The target is a MADS-box domain-containing protein from Bilateria, possibly just one domain of it. Its site combines a helical surface with neighbouring strands and loops, and the binder is a nanobody.

Target sequence: MGRKKIQIARIMDERNRHVTFTKRKFGLMKKAYELSVLCDCEIALIIFNSTNKLFQYASTDMDKVLLKYTEYNEPHESRTNSDIVDVSKTHTRPTCISLLKFVLD

Starting nanobody: QVQLVESGGGLAQAGGSLRLSCAASGRTDDIFLEAWFRQPPGKEREFVAAGNWNTDKKYYADSVKGRFTISRDNAKNTVYLQMNSLKPEDTAVYYCAAFAIRPAGGSAPRLYWGQGTQVTVSS

Modelled complex:
Amino acid sequence: MGRKKIQIARIMDERNRHVTFTKRKFGLMKKAYELSVLCDCEIALIIFNSTNKLFQYASTDMDKVLLKYTEYNEPHESRTNSDIVDVSKTHTRPTCISLLKFVLD
Amino acid sequence: QVQLVESGGGLAQAGGSLRLSCAASGRTDDIFLEAWFRQPPGKEREFVAAGNWNTDKKYYADSVKGRFTISRDNAKNTVYLQMNSLKPEDTAVYYCAAFAIRPAGGSAPRLYWGQGTQVTVSS
Repeated sequence: MGRKKIQIARIMDERNRHVTFTKRKFGLMKKAYELSVLCDCEIALIIFNSTNKLFQYASTDMDKVLLKYTEYNEPHESRTNSDIVDVSKTHTRPTCISLLKFVLD
Repeated sequence: QVQLVESGGGLAQAGGSLRLSCAASGRTDDIFLEAWFRQPPGKEREFVAAGNWNTDKKYYADSVKGRFTISRDNAKNTVYLQMNSLKPEDTAVYYCAAFAIRPAGGSAPRLYWGQGTQVTVSS
């Protein structure tokens, strides 16, 4: 009855992987939208699925976000999956906020 | 890839005009967004103008809006920057940039740069 806690590991069944991808992609984009409005920031997400099909979200205009990113020339926070897994030393649990802040930088 | 070569830079008087060209070669079908950036002496690179050739949207920095026009000749795979009413502040090295996505490659957008062309505007 209650939701089973999923392990964060590669889903081996292709059909289940596709269903999970679709649901989590939509949830991620909704969270990106919420962050962009609540915190008055620009967000871009670029996603390639396991068959290399492209999906994207931009809070304003993907072209504008790409151009702004290309103009940016200062040090900034940059994180990868290993940084997220190793978050116990950064005082935070893995959360949507931490992941979305990583994208914003 | 994609190779970009700028041309058309040079000396101009304030109030004058120049037209920059950016010729693209290689896998040009993958290009969806082309832009001009410039680096003034002693300053960081800054955005000038861009065009998305799939949507026909064009973008300009406030400092050049109304004076500069970006356009493309599809037959020549060449992007132009028409610069009118030039000011000494427009003095910079101008760089062409292109964003491309390979349809069959499934990779993130790739960014390509030209080598730059000098524009000098004297008073």

Numbering runs sequentially along each chain, not by an antibody scheme. Every structure and every effect on binding here is a computed judgement of a modelled interface, not a measurement.

The target's helix offers hydrophobic L66 and L67, flanked by acidic D61 and D63 at one end and T70 and E71 at the other. Its strands present I46, F48 and L54. Each candidate changes the parent, meaning the best nanobody so far.

What happens with F99I and A108P in CDR3, where F99 rests on target L66 and L67 and A108 grazes target F48? Computed binding goes down. No reliable pose emerges, so the smaller side chain and the stiffer backbone both remain suspects.

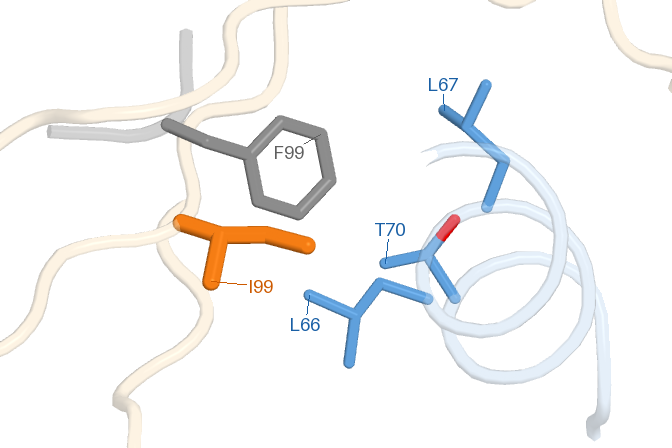
F99I beside target L66, L67 and T70, with the old side chain gray, the new one orange and target residues blue. The close-ups each come from a single predicted structure, whose polar contacts are dashed; the text counts only contacts that most of the models share.

How about F32R and E34M in CDR1 with R102S in CDR3, when only F32 has a steady partner, target L66? The calculation disfavors them. The nanobody is not placed with confidence, leaving no contacts to explain why.

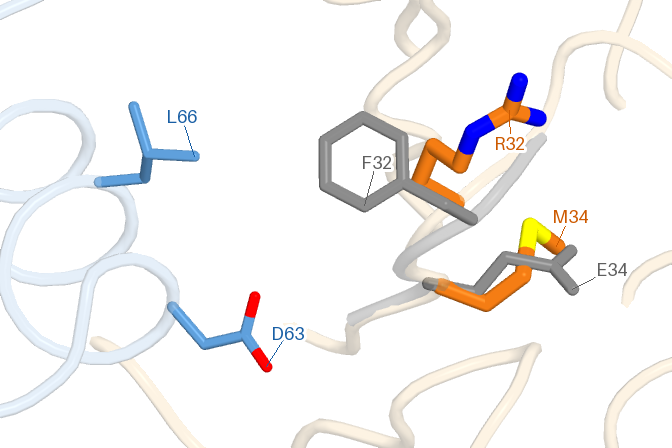
F32R and E34M, laid onto the parent's pose, near target D63 and L66.

In CDR3, P109 lies against target I46 and L111 brushes target T70, so what do P109V and L111I do? Computed binding goes up, and this becomes the parent. V109 makes only light contact, but I111 settles on target T70, I101 on target L54, and P103 on target F48 and N52. The pair may reseat the loop against the strands.

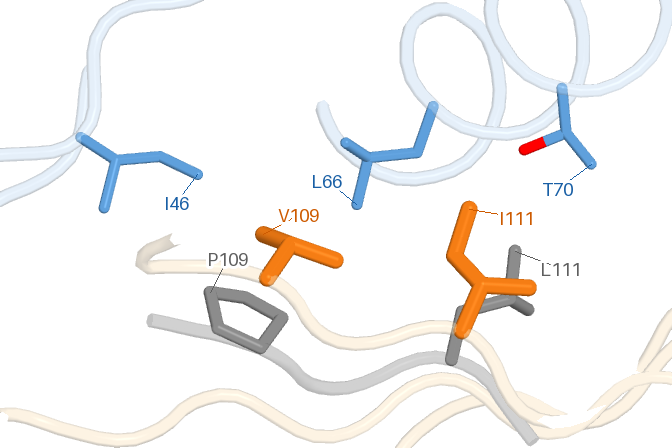
P109V and L111I with target I46, L66 and T70.

CDR2's Y59 hydrogen-bonds to target D61 and D63, while I101 and A108 cover the strands; what follows from Y59D, I101L and A108V? Computed binding falls sharply, with no dependable pose. Aspartate beside two target acids probably brings repulsion, though its effect is not isolated.

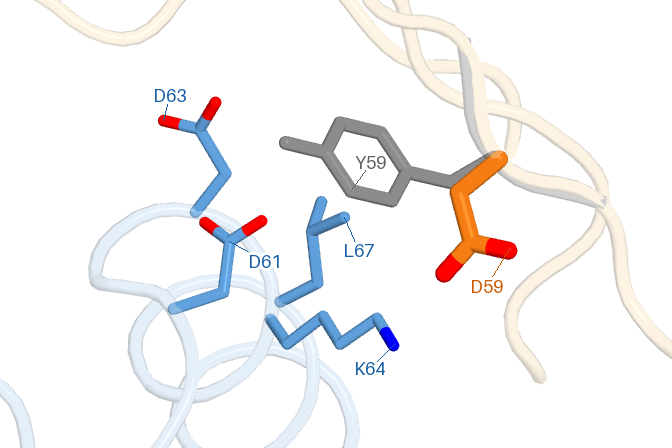
Y59D, laid onto the parent's pose, near target D61, D63, K64 and L67.

And A35M, N52H and Y59N, where A35 skims target L67 and binder N52 and Y59 both hydrogen-bond to target D63? This candidate is strongly disfavored by the calculation and has no clear placement. Disrupted hydrogen bonds or crowding by methionine could be responsible.

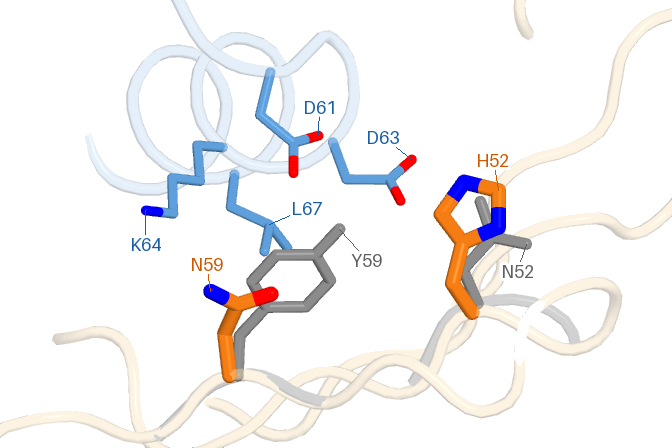
Y59N and N52H, laid onto the parent's pose, near target D61, D63, K64 and L67.

What of F32T and P103L, given that F32 meets target L66 and P103 meets target F48 and N52? Computed binding drops steeply and the pose becomes uncertain. Losing an aromatic contact and a rigid proline together may loosen two loops.

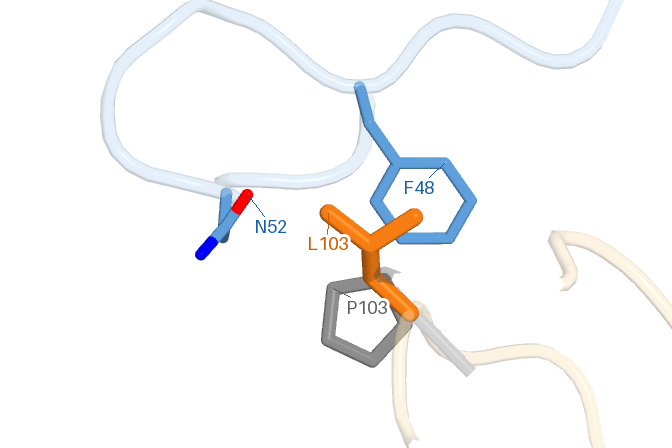
P103L beside target F48 and N52.

With F32 on target L66 and I101 on target F48 and L54, how do F32W and I101L fare? They are predicted to be harmful. Those contacts all survive, and W32 adds a hydrogen bond to target D63, so the contacts do not explain the result.

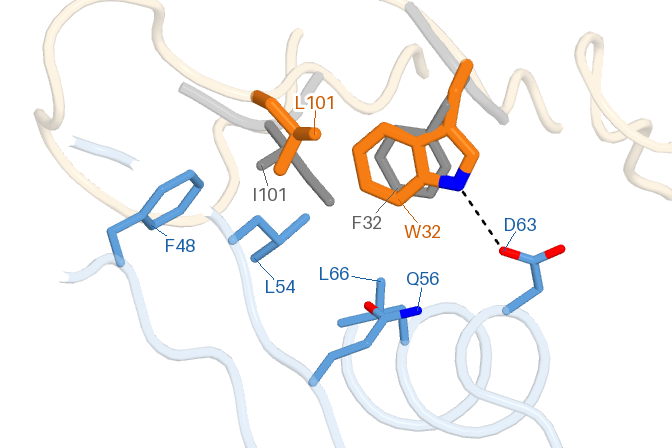
I101L and F32W with target F48, L54, Q56, D63 and L66.

Binder N52 bonds to target D63, F99 spans target L66, L67 and T70, and R102 grazes target F48; what comes of N52D, F99L and R102S? A large fall in computed binding, without a trustworthy pose. One plausible cause is the new negative charge facing target D63.

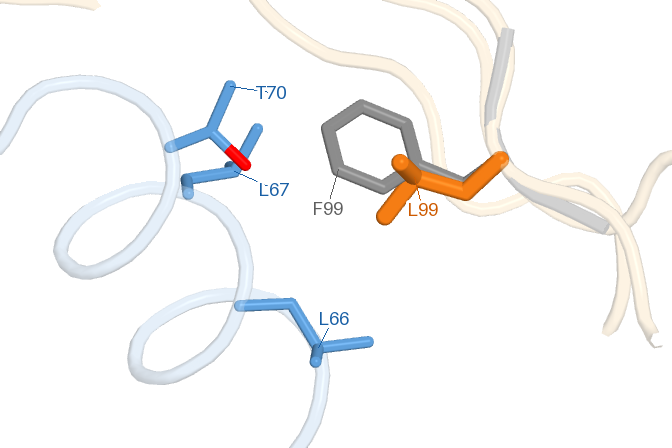
F99L, laid onto the parent's pose, near target L66, L67 and T70.

What about L33D and F99W, with CDR1's L33 against target D63 and L67 and F99 on the same helix? The calculation heavily disfavors the pair and finds no convincing arrangement. Burying aspartate near an acid is probably costly, and tryptophan may be too bulky.

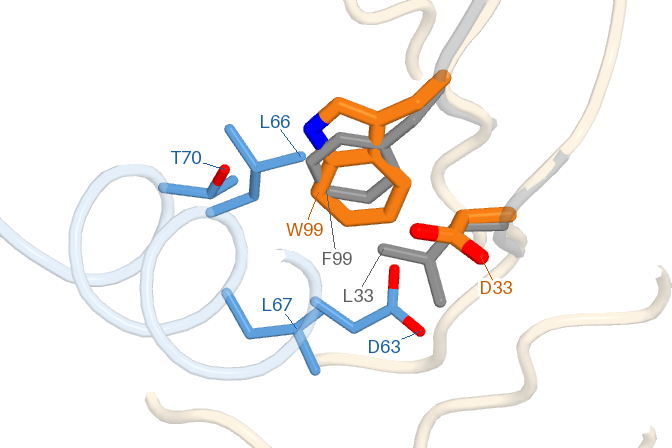
F99W and L33D, laid onto the parent's pose, near target D63, L66, L67 and T70.

Where do F32R, F99I and R102S lead, replacing two rings on the target helix and an arginine skimming target F48? Computed binding goes up, and all three enter the parent. R32 forms a salt bridge with target D63, hydrogen-bonds to target Q56 and leans on target M62. I99 keeps target T70, while L33 and I101 pick up target L66, although framework E44 loses its hydrogen bond to target N73. Charge pairing and repacking probably outweigh that loss. Each change appeared earlier in a disfavored candidate, so context seems to matter.

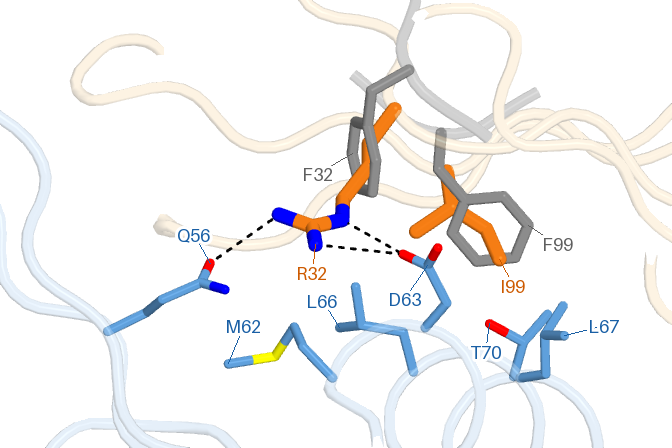
F32R and F99I with target Q56, M62, D63, L66, L67 and T70.

Now that R32 pairs with target D63 and P103 sits on target F48 and N52, what do R32N and P103L bring? Computed binding goes down. N32 has no lasting contact, probably being too short, and L103 retains only target F48.

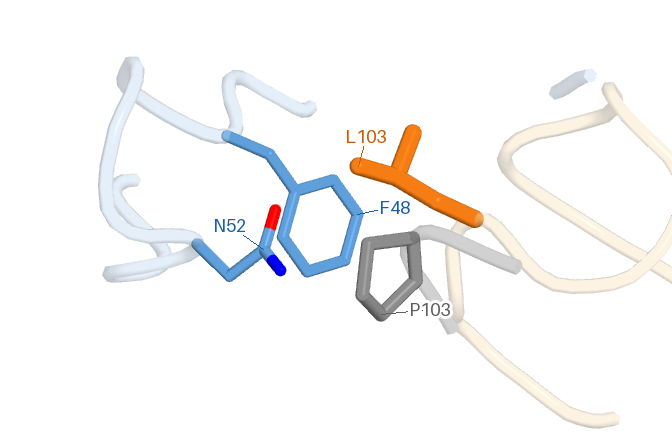
P103L with target F48 and N52.

What if those same contacts are altered by R32Y and P103G, alongside A100T at a position with no steady partner? The set is predicted to be harmful. Y32 hydrogen-bonds to target D63 without a salt bridge, G103 hardly reaches the strands, and several other CDR3 contacts vanish. Lost charge and a floppier loop may both contribute.

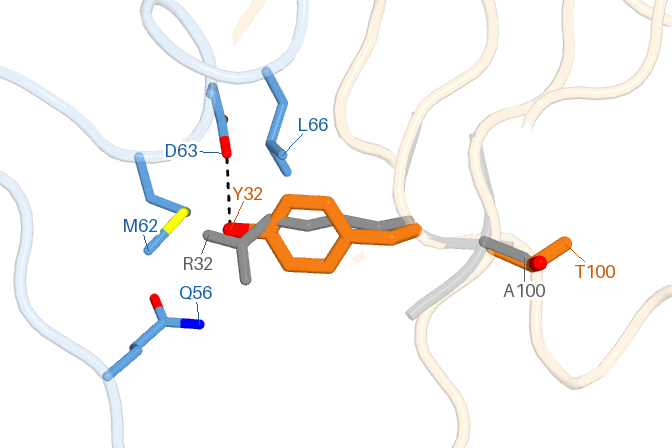
R32Y and A100T near target Q56, M62, D63 and L66.

I99 touches target T70, I111 touches target Y69 and T70, and S102 brushes target F48; how do I99S, S102K and I111T compare? Computed binding goes far down. S99 gains a hydrogen bond to target T70, but T111 loses target Y69 and framework F47 loses its backbone bond to target E71. This patch seems to prefer hydrophobic cover to small polar groups.

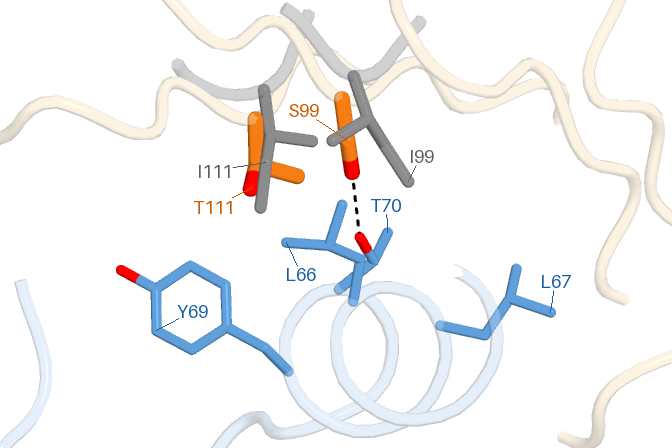
I99S and I111T with target L66, L67, Y69 and T70.

What should R32L, I101M and V109W do, when R32 pairs with target D63, I101 contacts target I46, F48 and L66, and V109 contacts target L66 and Y69? They are predicted to be very harmful, and no firm pose remains. Leucine cannot make the salt bridge, and tryptophan may overfill its space.

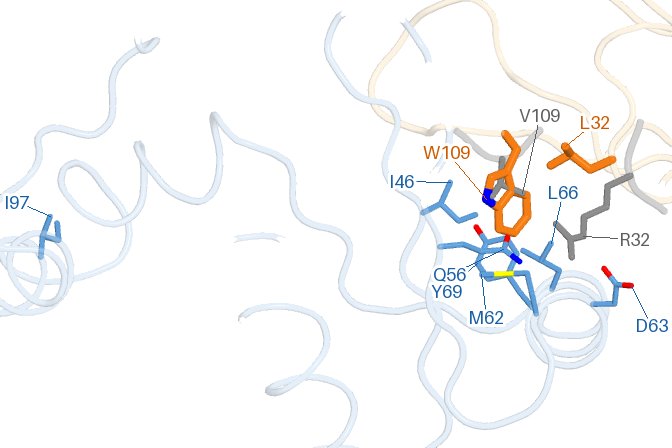
V109W and R32L with target I46, Q56, M62, D63, L66, Y69 and I97.

And R32K, P103R and I111M, with R32 at target Q56, M62 and D63, P103 on the strands, and I111 on target Y69 and T70? The calculation strongly disfavors them. K32 keeps the salt bridge but loses target Q56 and M62. The other two keep their partners, and R103 adds a bond to target N49's backbone. Charge alone may not suffice at binder position 32, though the contacts hardly explain so large a drop.

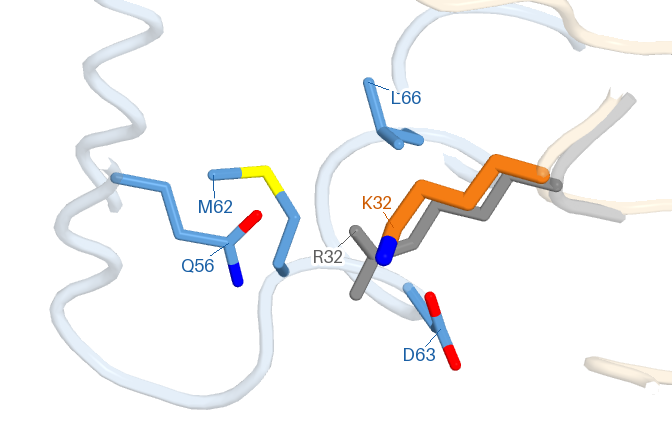
R32K beside target Q56, M62, D63 and L66.

CDR1's I31 and CDR2's K58 have no steady contacts, while A108 lies on target I46 and F48; what results from I31T, K58T and A108P? This candidate is favored by the calculation and becomes the parent. P108 keeps the same partners and neither threonine gains any, so the contacts offer no explanation. Proline might steady the loop, but no single change can be credited.

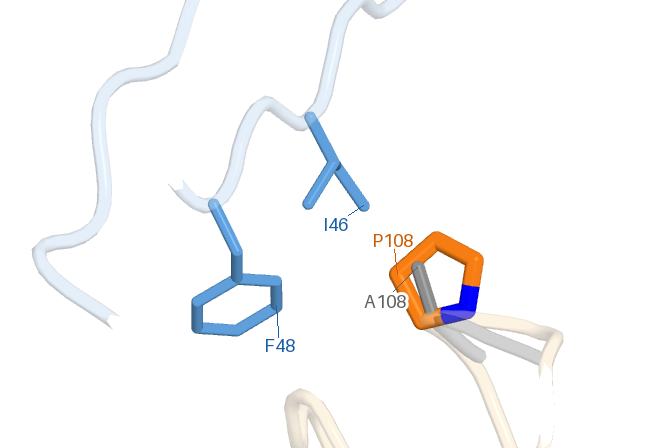
A108P beside target I46 and F48.

How do N52Q, Y59N and P103V turn out, replacing both CDR2 hydrogen-bond partners of target D63 and a proline on target F48? Computed binding plunges, and the placement is unreliable. The bonding network probably depends on side-chain length, though valine may also disturb CDR3.

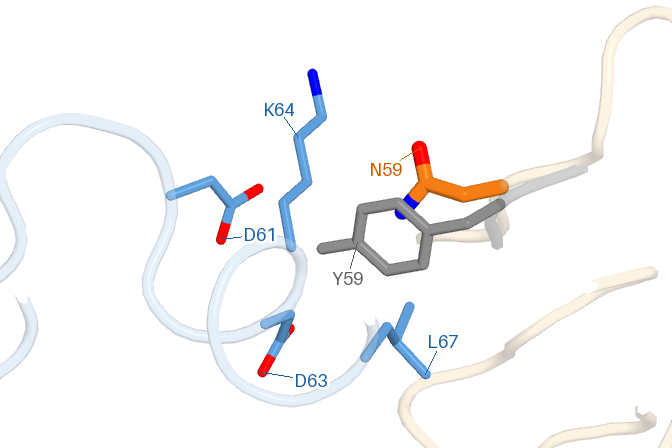
Y59N, laid onto the parent's pose, near target D61, D63, K64 and L67.

R32, L33 and Y59 all meet target D63, and the latter two also meet target L67, so what about R32S, L33N and Y59H? The predicted harm is large, with no settled pose. These residues probably give up both charge pairing and hydrophobic cover.

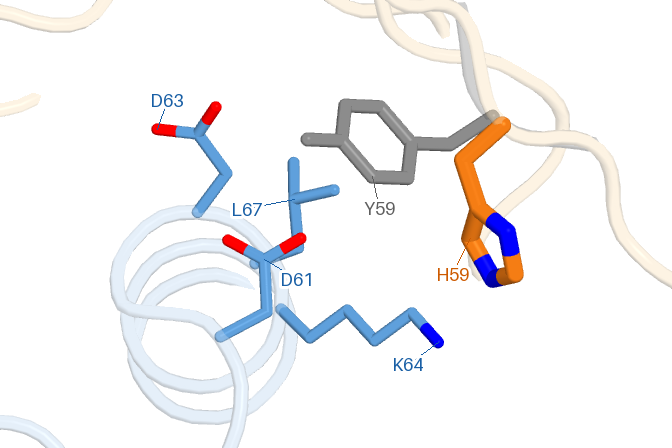
Y59H, laid onto the parent's pose, near target D61, D63, K64 and L67.

What happens with R32G, N52D and P108F, where binder R32 and N52 hold target D63 and P108 rests on target I46 and F48? Computed binding goes down sharply, leaving no credible pose. Removing a positive charge and adding a negative one likely suits the acidic patch poorly, and phenylalanine may crowd the strands.

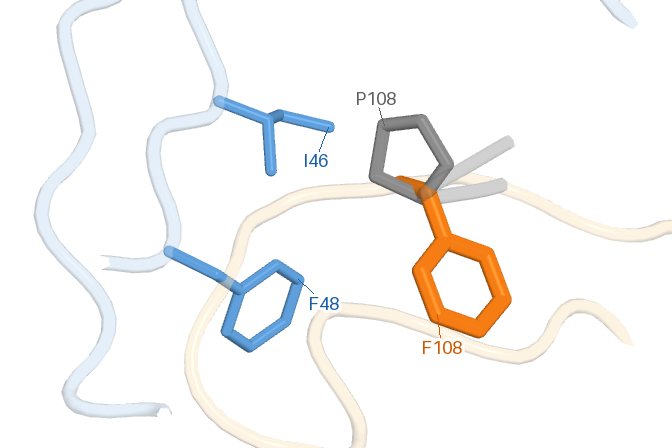
P108F, laid onto the parent's pose, near target I46 and F48.

The best design therefore carries I31T, F32R, K58T, F99I, R102S, A108P, P109V and L111I. Its computed binding is far above the start's, and its interface is predicted with moderate confidence.

Final nanobody: QVQLVESGGGLAQAGGSLRLSCAASGRTDDTRLEAWFRQPPGKEREFVAAGNWNTDKTYYADSVKGRFTISRDNAKNTVYLQMNSLKPEDTAVYYCAAIAISPAGGSPVRIYWGQGTQVTVSS

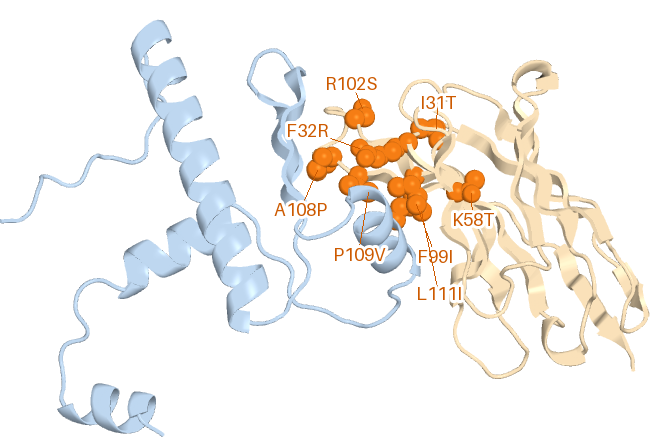
The whole final complex, with the target pale blue, the binder pale orange and side chains that differ from the start as orange spheres.

So what does this target want? Because the changes come in groups, preferences at single positions are inferences. Around target D61 and D63, the predictions favor positive charges and hydrogen-bond donors: binder R32, N52, K57 and Y59. Along target L66 to T70, they favor moderately sized hydrophobic side chains in binder L33, I99, V109 and I111, supported by the unchanged framework residues F37, R45, F47 and W113. Over the strands, they favor binder I101 with prolines at 103 and 108.

The predictions disfavor candidates that put acids at binder positions 33, 52 or 59, small polar residues at 99 and 111, or large aromatics at 108 or 109, as well as those that replace R32, Y59 or P103. An extra hydrogen bond is no guarantee of better computed binding, and a change disfavored in one combination can be favored in another.